# Minibinder mutants against a Streptomyces barrel-like domain

The target is an allene oxide cyclase barrel-like domain-containing protein from Streptomyces.

Target sequence: MKETPVTPTRVTPRPPATFTLTGTFELTDGVVGDDAGGCKGGDGYDDIFEGTAVTVYDAAGTVVATGYLGDSTREGGTCRFSVSVGGVPTGRGFYKVEVSHRGTVQLTEAQARAGLFGASLG

Starting binder sequence: QPLRAMPSAESYASEGKRLIAALVRENGREEAMALAREYISFFKQIPPELISDEARAAFIKVLEDWLAAQ

Computed backbone of the complex, before any changes:
């Protein structure tokens, strides 16, 4: 039996081994200005600033990636930080993300890969 | 004060549009359409304790509307 090739020559891509988890963190209480035109936490929130640790855990509680709060912007009483954590392994189903020592917010892999991490404190 | 998730329908719609743009830019239109269908499937399966019905619907609608326009 002879087969006529009618399929495209394009190779089906494999999922990447890692992705960058992106999103936003907001501090809504205790916001003060920083010396660089951004914002940070004051009393009770002095652990919250550009450079504060962000830890990504898999479902088993294993640390799988780390990063830091990025650029901050002040909007009224809210300080909003960018979040970008590279090297997060795919295939874990869901993740837990911790800012500083403030506990975790859970999201599915689909949410994480779609850039939908979002958390607030305050 | 406990760390709280911030799932909003407006945020999810906005991120859905950004996701589509990134998928097209990185993969081309046809592969982006296939990936968008996979994201719709994944978002339909997210447990209700991790996403509100409104946020889920907003994200899926953005992707479905884009797919329908292709």
């Amino acid at each position: 039996m002879k087969e006529t090739p009618v399929t495209p020559t394009r190779v089906t891509p494999r999922p990447p081994a890692t992705f960058t988890l992106t999103g936003t963190f907001e501090l809504t209480d205790g916001v003060v200005g920083d010396d660089a035109g951004g914002c940070k936490g004051g009393d009770g929130y002095d652990d919250i600033f550009e450079g504060t640790a962000v830890t990504v855990y898999d479902a088993a509680g294993t640390v799988v990636a780390t990063g830091y709060l990025g650029d901050s912007t002040r909007e009224g009483g809210t300080c909003r930080f960018s979040v970008s954590v590279g090297g997060v392994p795919t295939g874990r189903g869901f993740y837990k993300v911790e800012v500083s020592h403030r506990g975790t917010v859970q999201l599915t892999e689909a949410q994480a890969r779609a850039g939908l991490f979002g958390a607030s404190l305050g | 004060q406990p760390l709280r998730a911030m799932p909003s329908a407006e945020s999810y719609a906005s991120e859905g549009k950004r996701l589509i743009a990134a998928l097209v830019r990185e993969n081309g239109r046809e592969e982006a359409m296939a990936l968008a269908r996979e994201y719709i499937s994944f978002f339909k399966q997210i447990p209700p304790e991790l996403i509100s019905d409104e946020a889920r619907a907003a994200f899926i609608k953005v992707l479905e509307d884009w797919l329908a326009a292709q």

All structures and outcomes below are computed from a structural model, so they are plausible predictions that no experiment has checked.

Mutant 1. With L3R, Y12F, E31W and F42M, the binder underperforms the starting design, the first baseline, in silico. In that baseline, Leu3 in the binder's strand rests against target Phe25, Val105 and Ala119, among others. Binder Tyr12 hydrogen-bonds to target Gln111, Phe42 touches target Ala110, and Glu31 hardly reaches the target. The mutant has no reliable placement. A charge among nonpolar side chains or the missing tyrosine hydroxyl could be responsible, but the four changes cannot be separated.

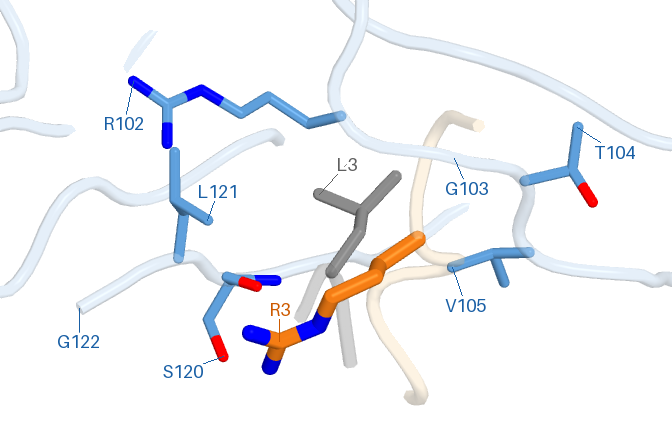
L3R near target Arg102, Val105 and Leu121, with the old side chain in gray, the new one in orange and target residues in blue. Dashes in these pictures mark polar contacts in a single prediction; the description keeps to bonds found in a majority of the models.

Mutant 2. L3W alone underperforms the baseline in silico. The model no longer settles on a bound position. Tryptophan is hydrophobic like leucine, so the likely problem is that its rigid double ring fits poorly beside target Thr104, Val105 and Ala119.

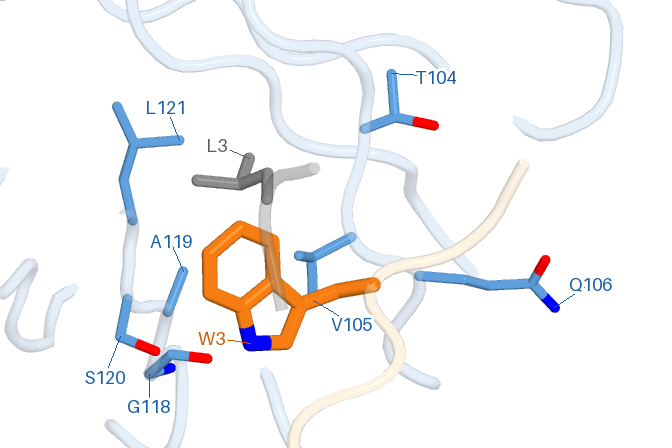
L3W beside target Thr104, Val105 and Ala119.

Mutant 3. R4H, in the binder's strand, underperforms in silico. Arg4 pairs its backbone with that of target Ser120 and also hydrogen-bonds to the backbone of target Gly122. With histidine, the complex is uncertain. The shorter side chain may fail to reach Gly122, removing this baseline's only hydrogen bond to the end of the target chain.

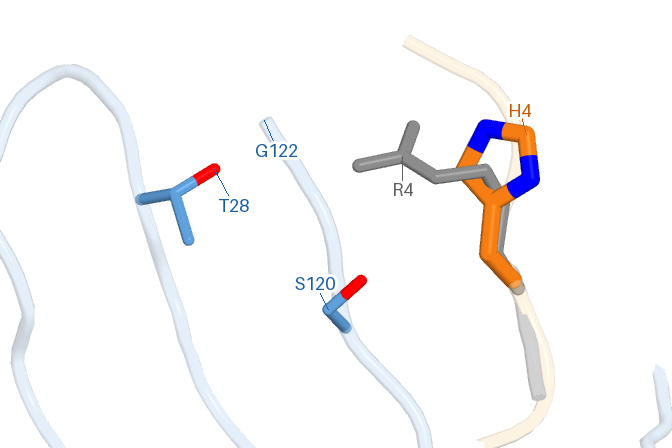
R4H with target Thr28, Ser120 and Gly122.

Mutant 4. Combining R4H with I51Y gives a mutant that underperforms in silico. Binder Ile51 lies in a loop and only grazes target Gln111. A larger aromatic residue there does not make up for R4H, and the binder again lacks a dependable position.

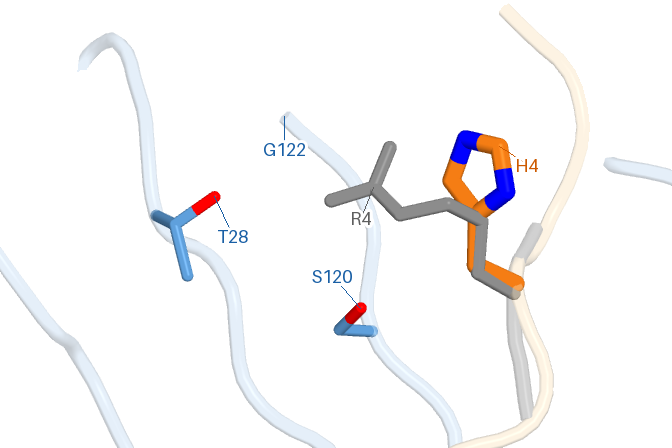
R4H, one of the two changes, near target Ser120 and Gly122.

Mutant 5. F43M, in the second helix, underperforms the baseline in silico. The Phe43 ring sits against target Ala110, Gln111, Ala114 and Leu116, whereas the mutant cannot be placed with confidence. Slim, flexible methionine probably covers this largely nonpolar patch less well than a broad ring.

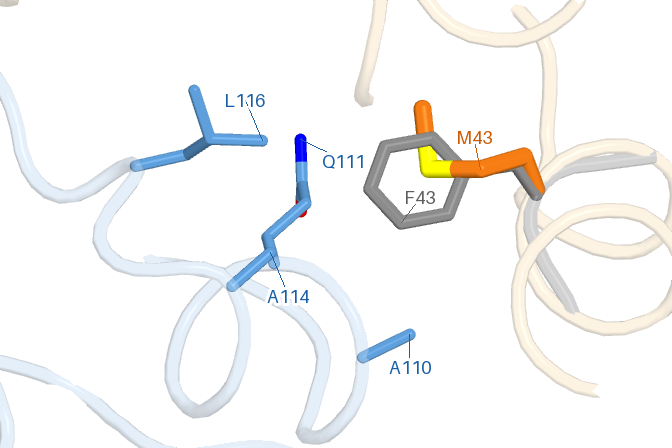
F43M facing target Ala110, Gln111, Ala114 and Leu116.

Mutant 6. The loop change L50V underperforms in silico. Binder Leu50 leans on target Gln106, and its backbone hydrogen-bonds to target Gln111. No convincing complex emerges with valine, whose shorter, beta-branched side chain may miss Gln106 or shift the loop.

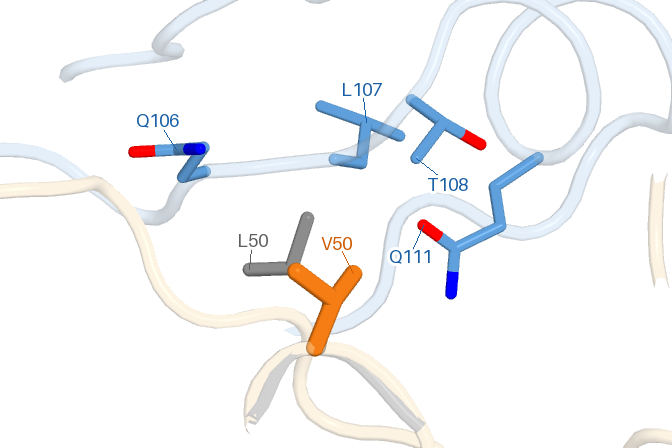
L50V near target Gln106, Thr108 and Gln111.

Mutant 7. Together, M6H and I51N underperform in silico. Binder Met6, just after the strand, lies across target Glu26 and Gly118 to Ser120, with a backbone hydrogen bond to Gly118. The mutant's placement is unresolved. Both changes make a nonpolar side chain polar, and either could be at fault.

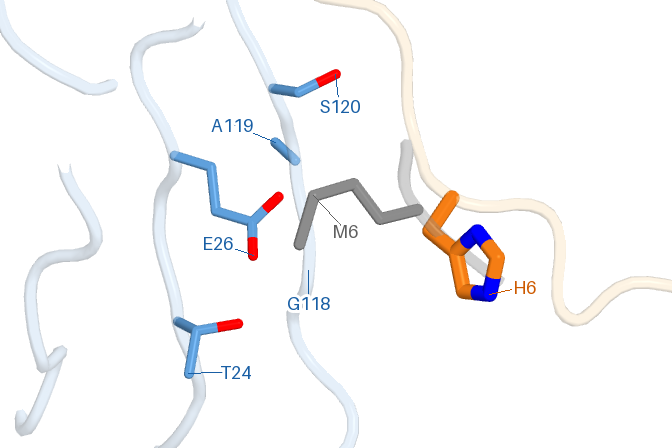
M6H with target Glu26, Gly118, Ala119 and Ser120.

Mutant 8. M6I outperforms the starting design in silico and becomes the baseline. Ile6 keeps methionine's contacts, including the hydrogen bond to target Gly118. Nearby, binder Leu3 gains a backbone hydrogen bond with target Arg102 and contact with target Gly103. Beta-branched residues favor extended backbones, so isoleucine may steady this segment along the target's strand.

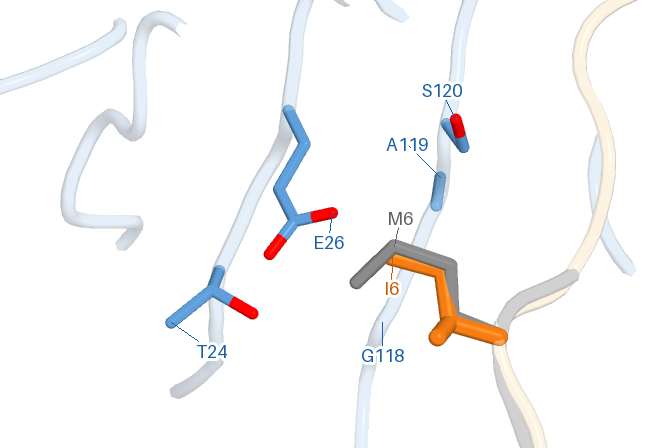
M6I against target Glu26, Gly118, Ala119 and Ser120.

Mutant 9. S11F, in the first helix, outperforms the baseline in silico and is kept. Serine scarcely reaches target Leu116, while phenylalanine lies against both Leu116 and Phe117. The gain plausibly comes from burying hydrophobic surface that the small polar residue leaves open.

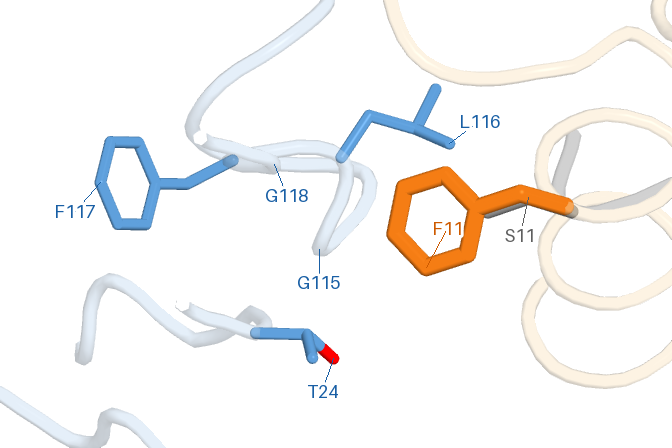
S11F beside target Leu116, Phe117 and Gly118.

Mutant 10. With P2L, near the N-terminus, the binder outperforms the baseline in silico, and the change is carried forward. Pro2 only brushes target Ser120 and Leu121, whereas Leu2 forms a backbone hydrogen bond with target Gly122. Binder Gln1 gains contact with target Tyr45 and Leu121, although Leu3 loses target Phe25 and Ala119. Removing proline frees the backbone and supplies an amide hydrogen, but how much the new bond contributes is unclear.

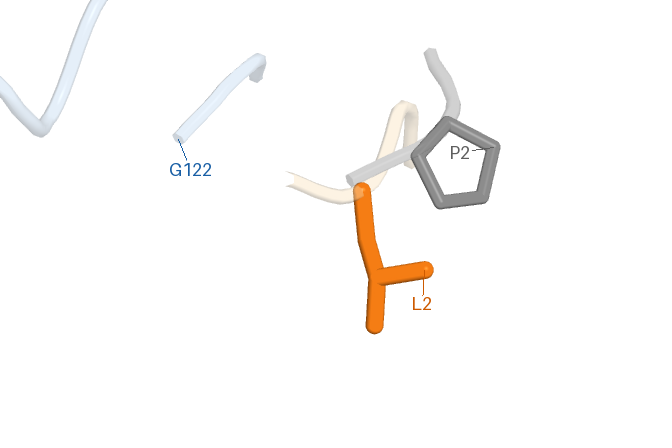
P2L next to target Gly122.

Mutant 11. The first-helix pair E15G and A22R outperforms in silico, and both enter the baseline. Gly15 gives up most of the contact that Glu15 makes with target Leu116. Arg22 reaches the backbone of target Arg113 with a hydrogen bond, where alanine has no lasting contact. Binder Tyr39 and Phe43 gain contact with target Ala114 as Phe59 loses it. The new bond may anchor the helix, or glycine may let it settle differently, but neither change is tested alone.

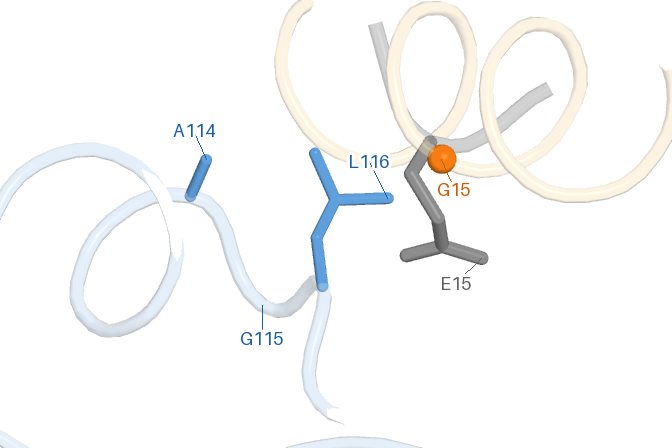
E15G near target Ala114, Gly115 and Leu116.

Mutant 12. F43K underperforms the baseline by a wide margin in silico. The ring covering target Ala110, Gln111, Ala114 and Leu116 is gone, and the model finds no trustworthy arrangement. Like methionine, lysine lacks a flat packing face, and its charge is probably costly to bury here.

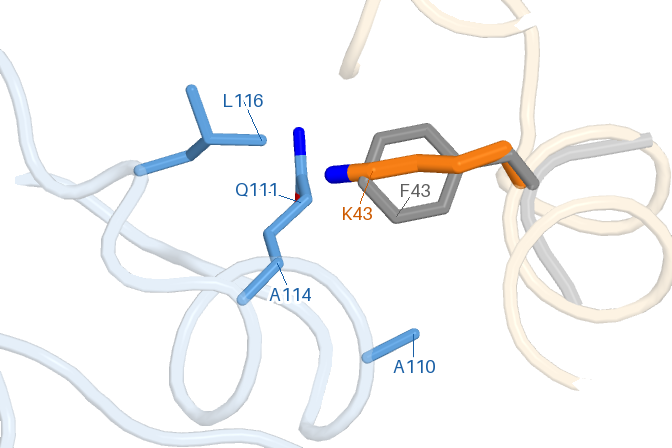
F43K facing target Ala110, Gln111, Ala114 and Leu116.

Mutant 13. The reversal L2P performs on a par with the baseline in silico, so Leu2 stays. The hydrogen bond to target Gly122 disappears, and binder Leu3 trades target Leu121 for Phe25 and a backbone bond with Arg102. The N-terminus seems to have two comparable arrangements. The contacts do not explain why leucine has the edge in mutant 10 but not here.

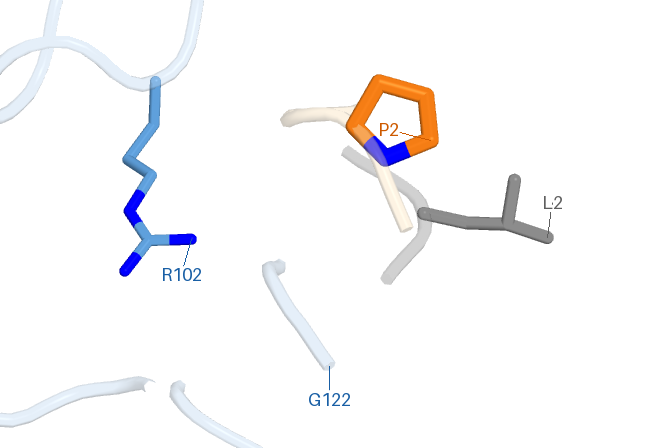
L2P with target Arg102 and Gly122.

Mutant 14. A binder carrying I6R and F11L underperforms in silico. Arg6 loses isoleucine's packing against target Glu26 and Ala119 and its backbone bond to Gly118, and it forms no salt bridge with Glu26. Leu11 only skims target Leu116, where Phe11 spans Leu116 to Gly118. Both sites lose contact, so neither change can be singled out.

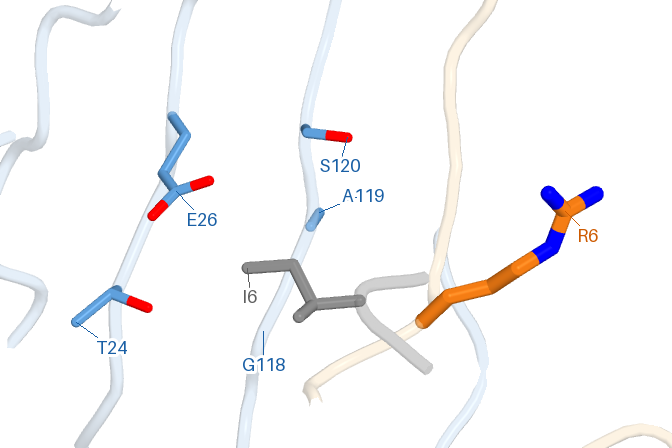
I6R near target Glu26, Gly118 and Ala119.

Mutant 15. L2E roughly matches the baseline in silico and is not kept. Glu2 loses the bond to target Gly122, while binder Leu3 leaves target Leu121 for Phe25, Val99 and a backbone bond with Arg102. As with proline, the neighboring leucine appears to compensate.

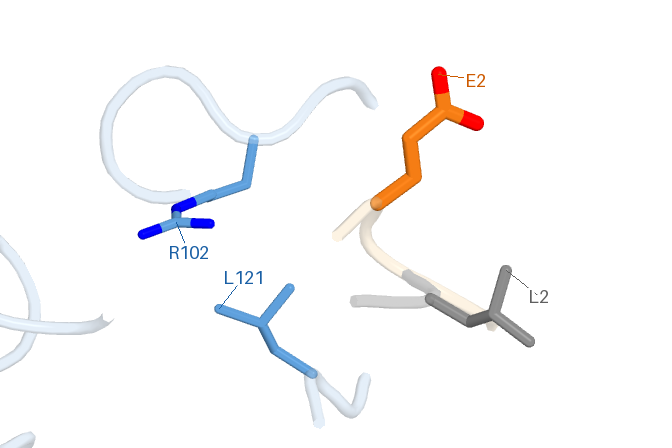
L2E beside target Arg102 and Leu121.

Mutant 16. F42L, in the second helix, makes little difference in silico, and the baseline stands. Both side chains touch only target Ala110, which suggests that this position, unlike its neighbor Phe43, has no need of a ring.

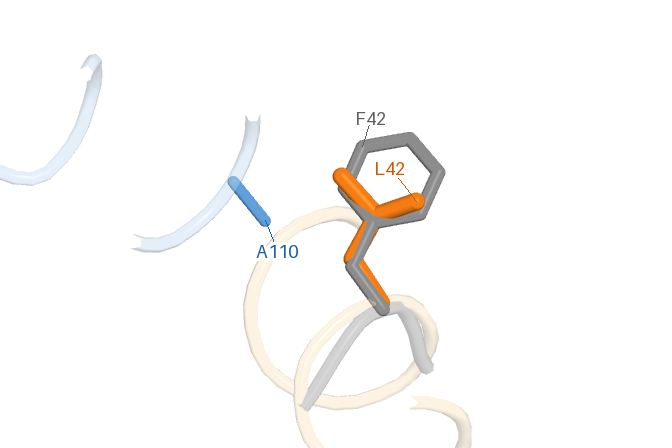
F42L against target Ala110.

Mutant 17. With R4H, P7N, S14E and F42D, the binder outperforms the baseline in silico, and all four changes are kept. His4 retains the backbone bond to target Ser120 and adds packing against it. Asp42 still touches target Ala110, while positions 7 and 14 make no lasting contact before or after. These small differences do not explain the gain or isolate its source. R4H may be tolerated here, unlike in mutants 3 and 4, because Leu2 rather than Arg4 already supplies the bond to target Gly122.

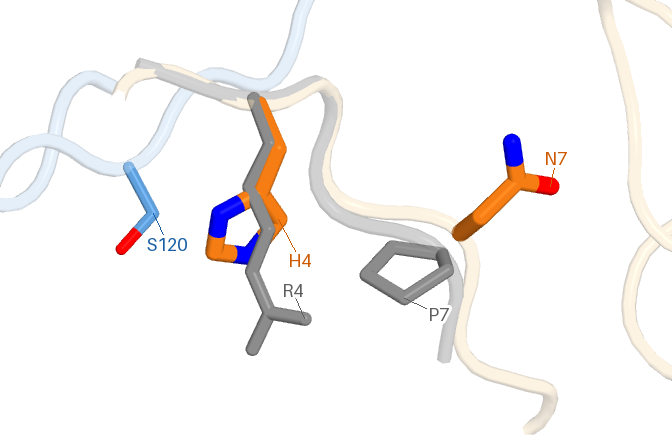
R4H and P7N, shown with target Ser120.

Mutant 18. H4T with I6V comes out about level with the baseline in silico, and neither is adopted. The backbone bonds to target Ser120 and Gly118 both survive, though Thr4 loses the packing against Ser120 and Val6 no longer reaches target Glu26. Both residues are beta-branched and suit an extended chain, which may offset their smaller contact area.

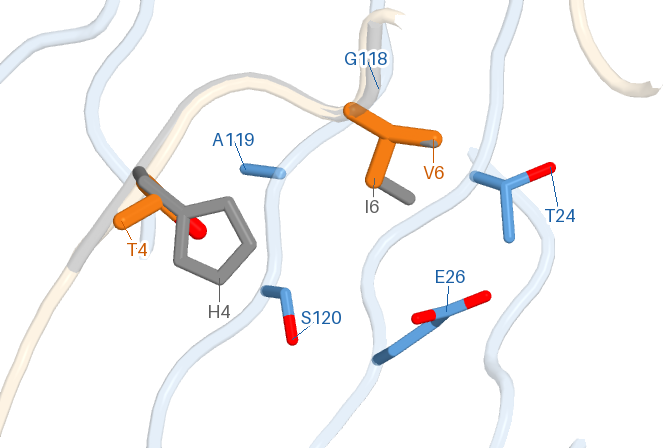
I6V and H4T along target Glu26, Gly118, Ala119 and Ser120.

The best design overall is mutant 17, which far outperforms the starting binder in silico and has a confidently predicted interface. It carries P2L, R4H, M6I, P7N, S11F, S14E, E15G, A22R and F42D.

Final binder sequence: QLLHAINSAEFYAEGGKRLIARLVRENGREEAMALAREYISDFKQIPPELISDEARAAFIKVLEDWLAAQ

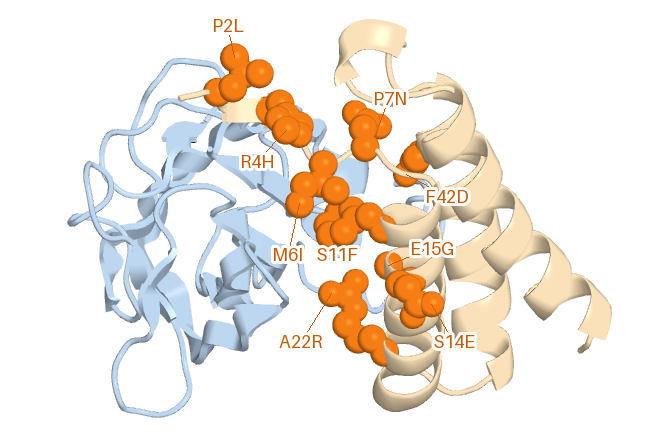
The final complex, with the target in pale blue, the binder in pale orange and side chains that differ from the start as orange spheres.

The predictions favor a binder that holds two adjoining parts of this target. Along the target's C-terminal stretch, binder positions 2, 4 and 6 make backbone hydrogen bonds to Gly122, Ser120 and Gly118. This segment does best with leucine at 3 and a beta-branched nonpolar residue at 6. Position 2 is permissive in the later baselines, and position 4 accepts histidine or threonine in designs where Leu2 holds target Gly122.

Over the target surface from Ala110 to Phe117, the predictions favor phenylalanine at binder positions 11 and 43. Leucine is preferred to valine at 50, beside target Gln106. In the best design, hydrogen bonds surround this packing, from binder Tyr12 and the Leu50 backbone to target Gln111, and from binder Arg22 and Tyr39 to the backbone of target Arg113. Binder position 42 tolerates aromatic, aliphatic and acidic side chains. The changes to avoid are tryptophan at 3, a flexible or charged replacement for Phe43 and, on the weaker evidence of combined changes, polar or charged residues at 3 and 6.